Side-chain swaps in a nanobody against CitB

The target was the transcriptional regulatory protein CitB from Vibrio cholerae, possibly a single domain of it: MNQRHVDELFNFQAKTDQLDGLPKGIDELTLIKIQEIYHHEPQAAYTAELLGQAIGISKTTARRYLEYCVASGFLEACIQHGRVGRPERLYQKR

The starting nanobody, numbered sequentially along its chain, was: QVQLQESGGGSVQAGGSLKLSCAASGRTSDIDTYGWFRQAPGQDREFVATINIFGVTRYADSVKGRFTISRDNAKNTGYLQMNSLKPEDTAVYYCAAGEGVNRYSESDYDYWGQGTQVTVSS

In silico complex, binder last:
Amino acid sequence: MNQRHVDELFNFQAKTDQLDGLPKGIDELTLIKIQEIYHHEPQAAYTAELLGQAIGISKTTARRYLEYCVASGFLEACIQHGRVGRPERLYQKR
Amino acid sequence: QVQLQESGGGSVQAGGSLKLSCAASGRTSDIDTYGWFRQAPGQDREFVATINIFGVTRYADSVKGRFTISRDNAKNTGYLQMNSLKPEDTAVYYCAAGEGVNRYSESDYDYWGQGTQVTVSS
């Protein structure tokens, strides 16, 4: 089944599920770096700040990638209550 | 350990469609990548398609544009939609799964299903 240009959301569907599999702003090479961190240290837990420092990206960018990893099922996020005012979100393998 | 069970195989006429499923159970958090392979009688097993945990796909040239691999991570299931089937697509289709991404060689996969027969009549 192939739709034309505009009405081909379902043909680009393979695509509807992802033509290249990745949303705007998510680069495959950065995902590979993240996967390699957890492959080498499966018990690792990172905040967005710490992961950003580890691979050389901003905290905001790191959070975007980490939340994508959670949505895809590669990671899970936990809330660590150890500080007043702001709970710390940690990202780890499930 | 991960167990894989294929379903959806069968017989169709040339030009027809089938959708294969691969249900995973056990330690499904070990699955980063699903792959599909096939083996026709008297032939070596060949790569068909792969999809990793991030949704990135790759296909053998012989099936591009006709087959679509997908996965449902909530159900721990991979799928292979096969359209425009040809007699040369006749084979036993195997689901495979493994850790890591960029896995399309047979030796890159740790877990295998028992296979499901697909037969395409001309």
């Amino acid at each position: 089944m192939n739709q034309r240009h505009v009405d081909e959301l379902f043909n680009f569907q393979a695509k509807t599920d992802q033509l290249d599999g990745l949303p705007k702003g998510i680069d495959e090479l950065t995902l590979i770096k993240i996967q390699e961190i957890y492959h080498h240290e499966p018990q690792a837990a990172y905040t967005a700040e710490l992961l950003g420092q580890a691979i050389g990206i901003s905290k905001t960018t790191a959070r975007r990638y980490l939340e994508y990893c959670v949505a895809s099922g590669f990671l899970e996020a936990c809330i660590q209550h150890g500080r007043v005012g702001r709970p710390e979100r940690l990202y780890q393998k499930r | 350990q991960v167990q894989l069970q294929e379903s959806g195989g069968g017989s169709v006429q040339a030009g027809g469609s089938l959708k294969l499923s691969c249900a995973a159970s056990g330690r499904t958090s070990d699955i980063d990548t699903y792959g599909w392979f096939r083996q026709a009688p008297g032939q070596d097993r060949e790569f068909v398609a792969t999809i990793n945990i991030f949704g990135v796909t790759r296909y053998a040239d012989s099936v591009k544009g006709r087959f679509t691999i997908s996965r449902d991570n909530a159900k721990n299931t991979g799928y292979l939609q096969m359209n425009s089937l040809k007699p040369e697509d006749t084979a036993v289709y195997y689901c495979a799964a493994g850790e890591g991404v960029n896995r399309y060689s047979e030796s890159d996969y740790d877990y295998w299903g028992q296979g499901t027969q697909v037969t395409v009549s001309s």

Every structure and every effect on binding described here was predicted by computer rather than measured.

The first round made the swaps D32→E/R103→Y, in CDR1 and CDR3 of a binder that had no dependable placement on the target. In essence, the pair pushed predicted binding upward, and the variant became the reference, the design to beat. E32 hydrogen-bonded to target Q35 and H39, lay against H39 and F74, and formed a salt bridge with K93, while Y103 made no lasting contact. Glutamate's longer reach may have helped, although neither swap was tested alone.

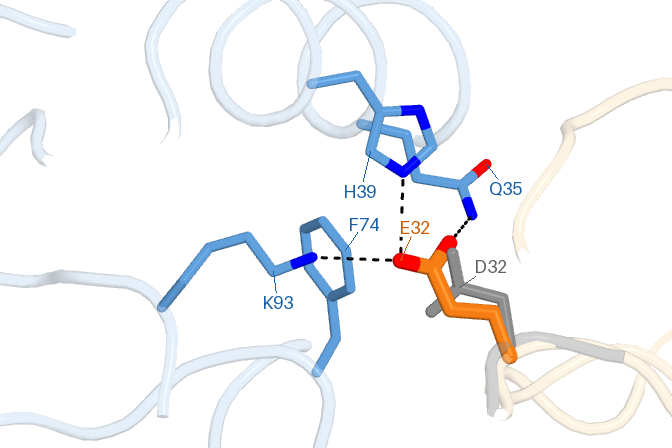
D32→E beside target Q35, H39, F74 and K93, with the old side chain gray, the new one orange and the target's residues blue. Only one of the repeated predictions is pictured each time, with dashes for its possible hydrogen bonds; the description keeps to bonds found in a majority of the models.

Round two tried Y103→N, replacing that uncommitted tyrosine. Against the reference, it likely tied on predicted binding, and it was not kept. Asparagine found no steady partner either. The binder shifted and lost the hydrogen bonds from E32 and the E99 backbone to target H39, apparently at little cost.

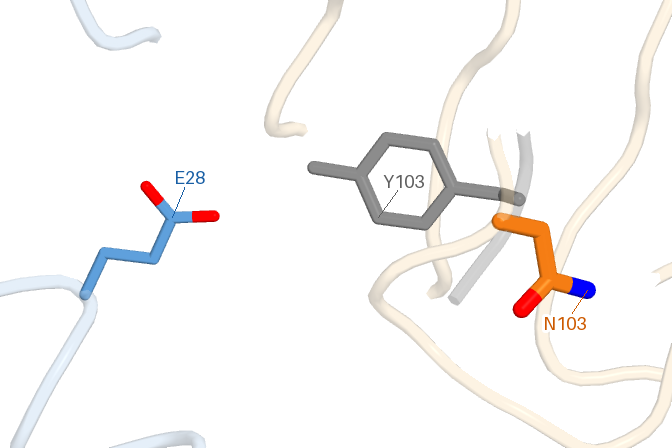
Y103→N with target E28.

Round three made V101→R in CDR3, where valine had rested on target Q35. The swap made predicted binding stronger and was carried forward. The binder moved, giving up its E99 backbone bond to target H39, but arginine lay against target E36 and formed a salt bridge with it. That pairing of opposite charges probably explained the gain.

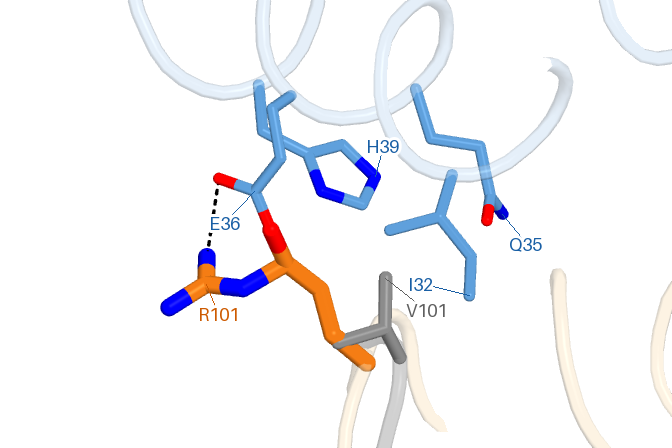
V101→R among target I32, Q35, E36 and H39.

Round four tested F54→Y in CDR2. The phenylalanine had nestled among target L31, Q35, Y68, C69, S72 and F74, its backbone hydrogen-bonded to Y68. Predicted binding strength was far lower than for the reference, and no reliable complex emerged. This largely nonpolar pocket may have offered neither room nor a partner for the added hydroxyl.

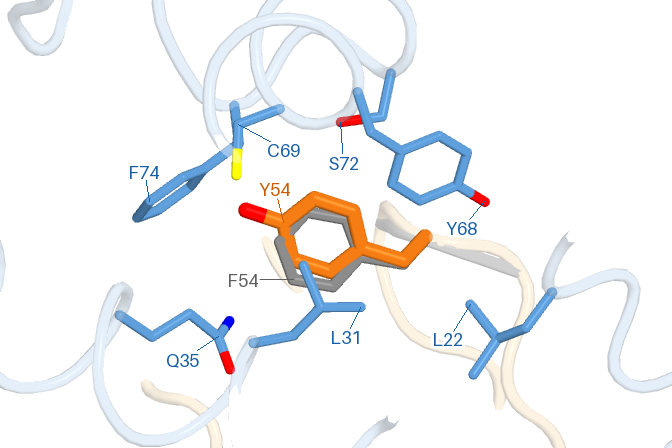
F54→Y, overlaid on the earlier design's pose, among target L31, Y68, C69 and F74.

Round five combined F54→Y/R58→K, altering the same pocket residue and an arginine that had formed a salt bridge with target E28. The resulting binder was predicted to grip much less firmly than the reference and had no trustworthy placement. Since the tyrosine alone had done as much, little could be learned about lysine.

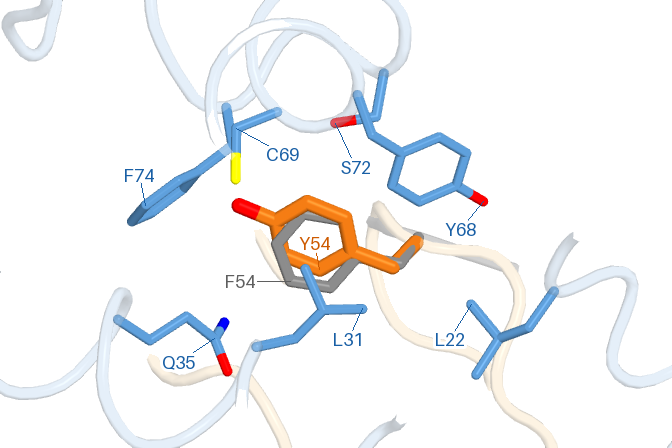
F54→Y, superimposed on the earlier pose, with target L31, Q35, Y68 and F74.

Round six paired F54→V/T57→N, exchanging the pocket ring and a threonine hydrogen-bonded to target D20. With these swaps, the modelled association deteriorated. Valine retained the backbone bond and touched target L31, Q35 and F74, but no longer packed against Y68, C69 or S72. N57 merely grazed target G21. As the binder shifted, N52 gained a hydrogen bond to target Q35, while E32 lost its hold on H39 and F74. An underfilled pocket and the missing D20 bond could both have contributed.

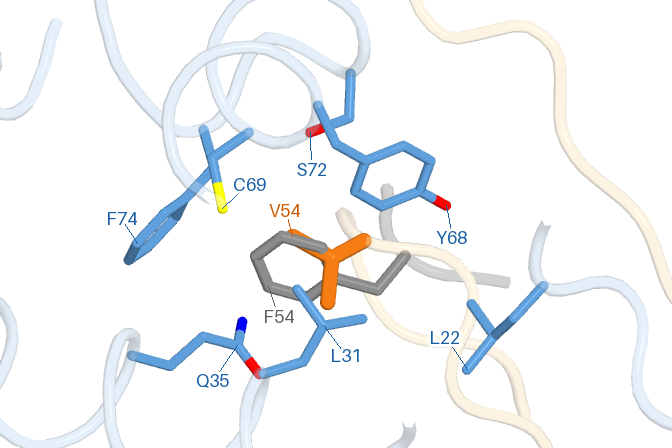
F54→V among target L31, Q35, Y68, C69, S72 and F74.

Round seven made E32→I/Y103→K. The glutamate had engaged target Q35, H39, F74 and K93, whereas the tyrosine only brushed Q35. Together the swaps pushed predicted binding sharply downward, leaving the binding mode unresolved. Isoleucine can form neither side-chain hydrogen bonds nor a salt bridge, a plausible cause, though the lysine could not be excluded.

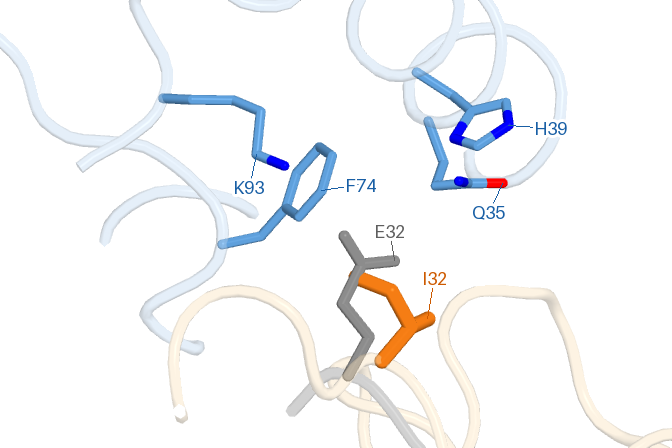
E32→I beside target Q35, H39, F74 and K93.

Round eight tried E32→Q/I53→F, changing that glutamate and an isoleucine that had leaned on target F74. Against the reference, the pair lost heavily on predicted binding, and no credible pose was found. Glutamine preserves glutamate's shape but lacks the charge to pair with target K93, and the larger ring at 53 may have crowded the interface. The two effects could not be separated.

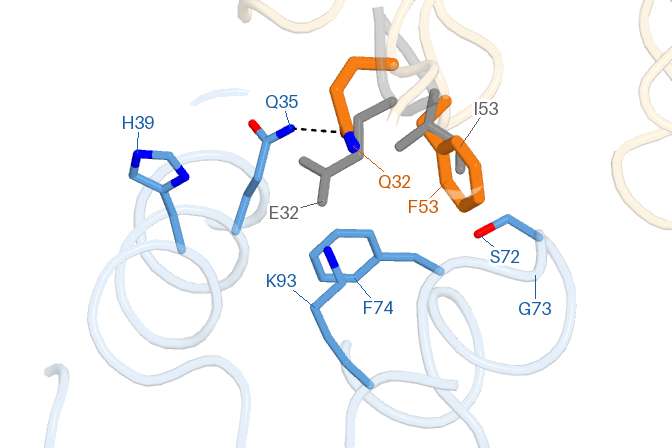
E32→Q/I53→F near target Q35, H39, G73, F74 and K93.

Round nine introduced Y34→W/G98→A at two binder positions without stable target contacts. The swaps made predicted binding stronger, and both entered the reference. Neither new residue engaged the target. R101 gained packing against target I32 and lost it against E36, while F54 eased away from target S72. These small changes did not explain the result, although better support for the binder's loops was conceivable.

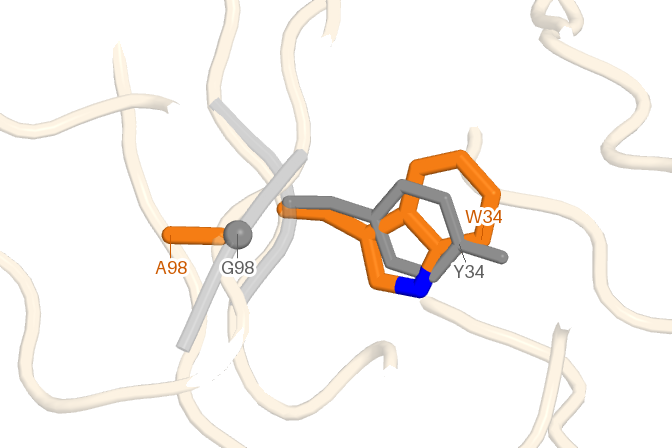
Y34→W/G98→A, with the old binder laid onto the new pose and no target residue near enough to draw.

Round ten made N102→A, replacing an asparagine that had just skimmed target F12. Predicted binding strength was higher than for the reference, and the alanine was retained. It made no persistent contact itself, but neighbouring R101 again packed against target E36. The smaller side chain may have let the loop settle more closely.

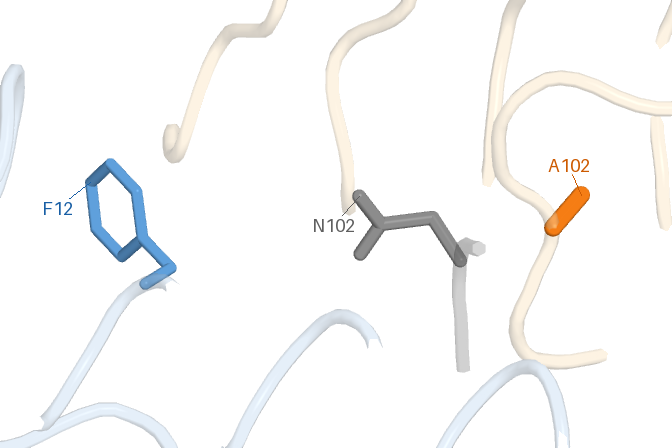
N102→A near target F12.

Round eleven tested R101→Y. By then the arginine lay along target M1, I32, Q35 and E36, with its salt bridge to E36. The swap yielded a binder expected to grip far less firmly. Tyrosine touched target H5, L9 and I32 and hydrogen-bonded to E8, while binder R58 and Y103 picked up target F12. These new contacts apparently could not replace the charge pair.

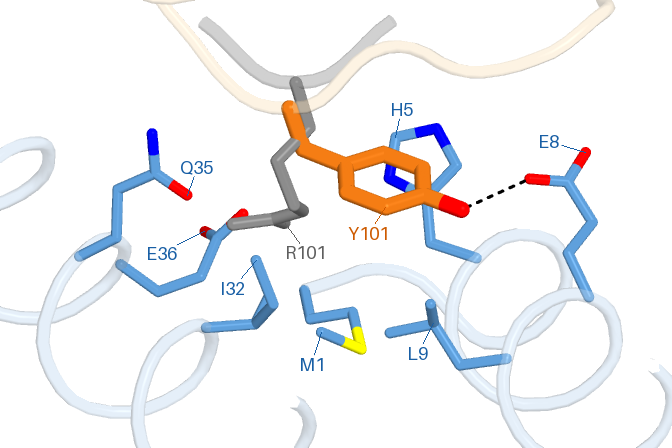
R101→Y among target H5, E8, L9, I32 and E36.

Round twelve combined F54→Y/R101→G, changing the ring seated among target L31, Q35, Y68 and F74 and the arginine paired with E36. With both swaps, the computed association deteriorated greatly, and the binder had no convincing position. Glycine's lack of a side chain probably compounded the tyrosine's poor fit.

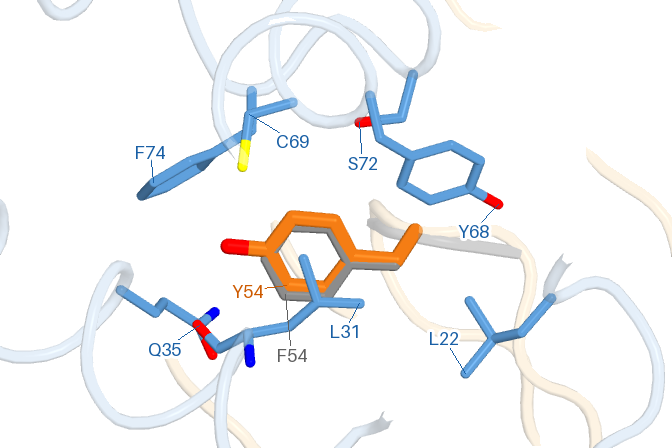
F54→Y, placed on the earlier design's pose, among target L31, Q35, Y68 and F74.

Round thirteen made E32→D/R101→V, restoring the starting residues in place of those bridging to target K93 and E36. The pair drove predicted binding far downward. Aspartate kept only a hydrogen bond to target Q35, and valine touched H5 and I32. Binder R58 and Y103 found contacts with target F12 and E8, respectively, but framework N73 lost its bond to the backbone of target S72, and binder D108 approached the like-charged E8. Losing both salt bridges was the likeliest cause.

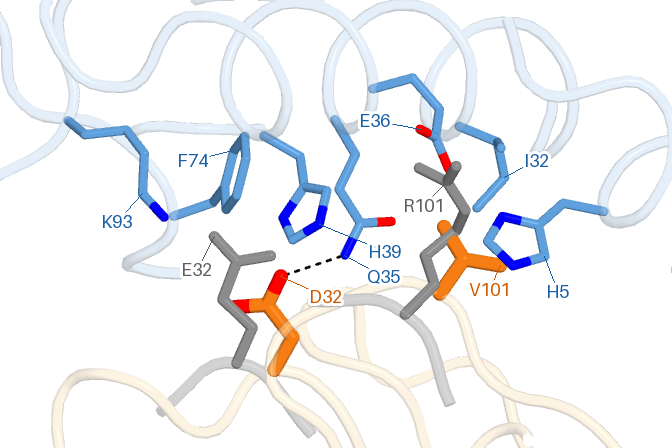
E32→D/R101→V with target H5, I32, Q35, E36, H39 and K93.

Round fourteen tried F54→Q/Y103→F, replacing the pocket phenylalanine and a tyrosine now resting on target L9. Against the reference, the variant lost by a wide margin on predicted binding and could not be docked with confidence. A polar amide in the greasy pocket seemed more suspect than the missing hydroxyl at 103, though neither was isolated.

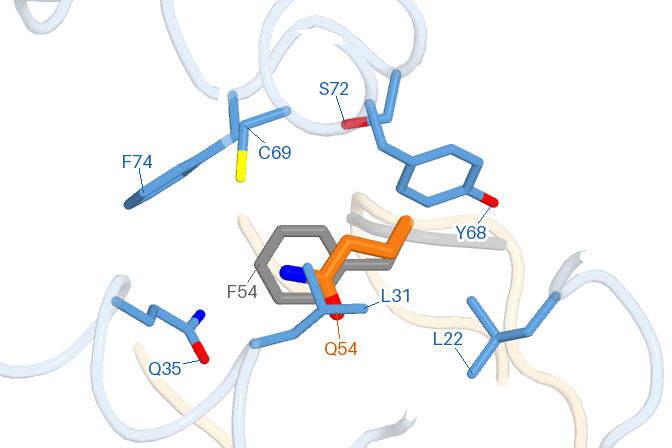
F54→Q, overlaid on the earlier pose, among target L31, Y68, C69 and F74.

Round fifteen made the single swap E32→L at the residue joining target Q35, H39, F74 and K93. It made predicted binding much weaker, with no dependable pose remaining. Leucine offers similar bulk without charge or side-chain hydrogen bonding, which suggested that polar chemistry mattered here more than filling space.

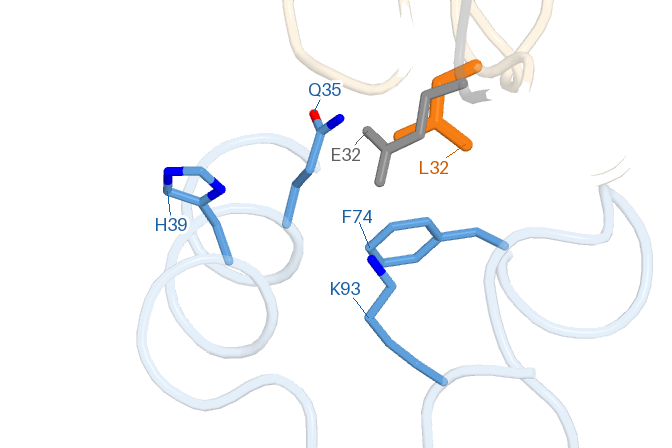
E32→L beside target Q35, H39, F74 and K93.

Round sixteen paired R101→F/Y103→R, replacing the partners of target E36 and L9. Predicted binding strength was lower than for the reference. F101 touched only target I32, R103 formed a salt bridge with target E28, and binder N73 lost its bond to target S72. The new charge pair may have partly offset the loss of the one with E36.

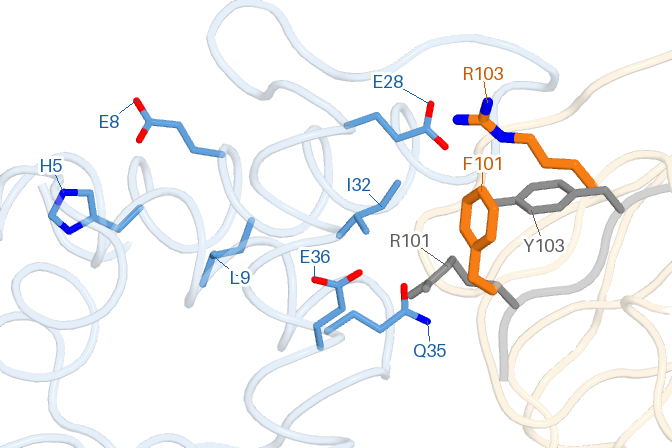
R101→F/Y103→R with target L9, E28, I32 and E36.

Round seventeen tested F54→L/V56→Y, changing the pocket ring and a valine that had lain against target L22 and E28. The resulting binder was predicted to grip far less firmly, and its placement was uncertain. Leucine may have filled the pocket poorly, or tyrosine may have been too bulky for the valine's place.

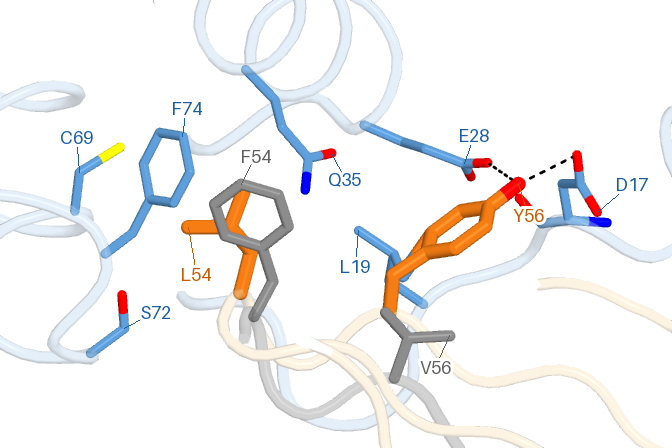
F54→L/V56→Y near target L19, E28, Q35, C69 and F74.

The best design overall was that of round ten, carrying D32→E/Y34→W/G98→A/V101→R/N102→A/R103→Y. It had a confidently modelled interface and far better predicted binding than the start. Its sequence was: QVQLQESGGGSVQAGGSLKLSCAASGRTSDIETWGWFRQAPGQDREFVATINIFGVTRYADSVKGRFTISRDNAKNTGYLQMNSLKPEDTAVYYCAAAEGRAYYSESDYDYWGQGTQVTVSS

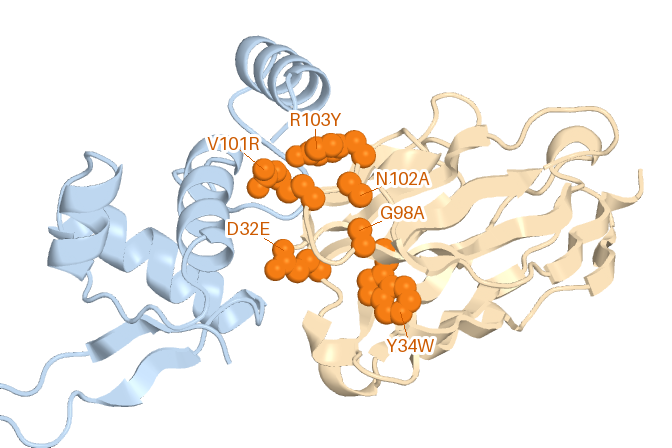
The whole final complex, with the target pale blue, the binder pale orange and the side chains that differ from the start as orange spheres.

On this target, the predictions favored a nonpolar anchor supported by two charged side chains. Binder position 54 was best served by phenylalanine, seated among target L31, Q35, Y68 and F74. Position 32 called for glutamate, long enough to reach target Q35, H39 and K93, and position 101 for arginine, packed along the target's helix and paired with E36. Around them, binder N52 and R58 bonded to target E28, I53 and V56 packed near F74 and L22 respectively, N73 held the S72 backbone, and Y103 rested on L9, though their separate contributions were not established. Alanine at 102 and the W34/A98 pair were also favored, probably indirectly.

The predictions argued against even an added hydroxyl at 54, against leucine at 32 and against tyrosine at 101. Smaller or polar residues at 54, shorter or neutral ones at 32, and other uncharged ones at 101 also fared worse, but were seen only alongside a second swap.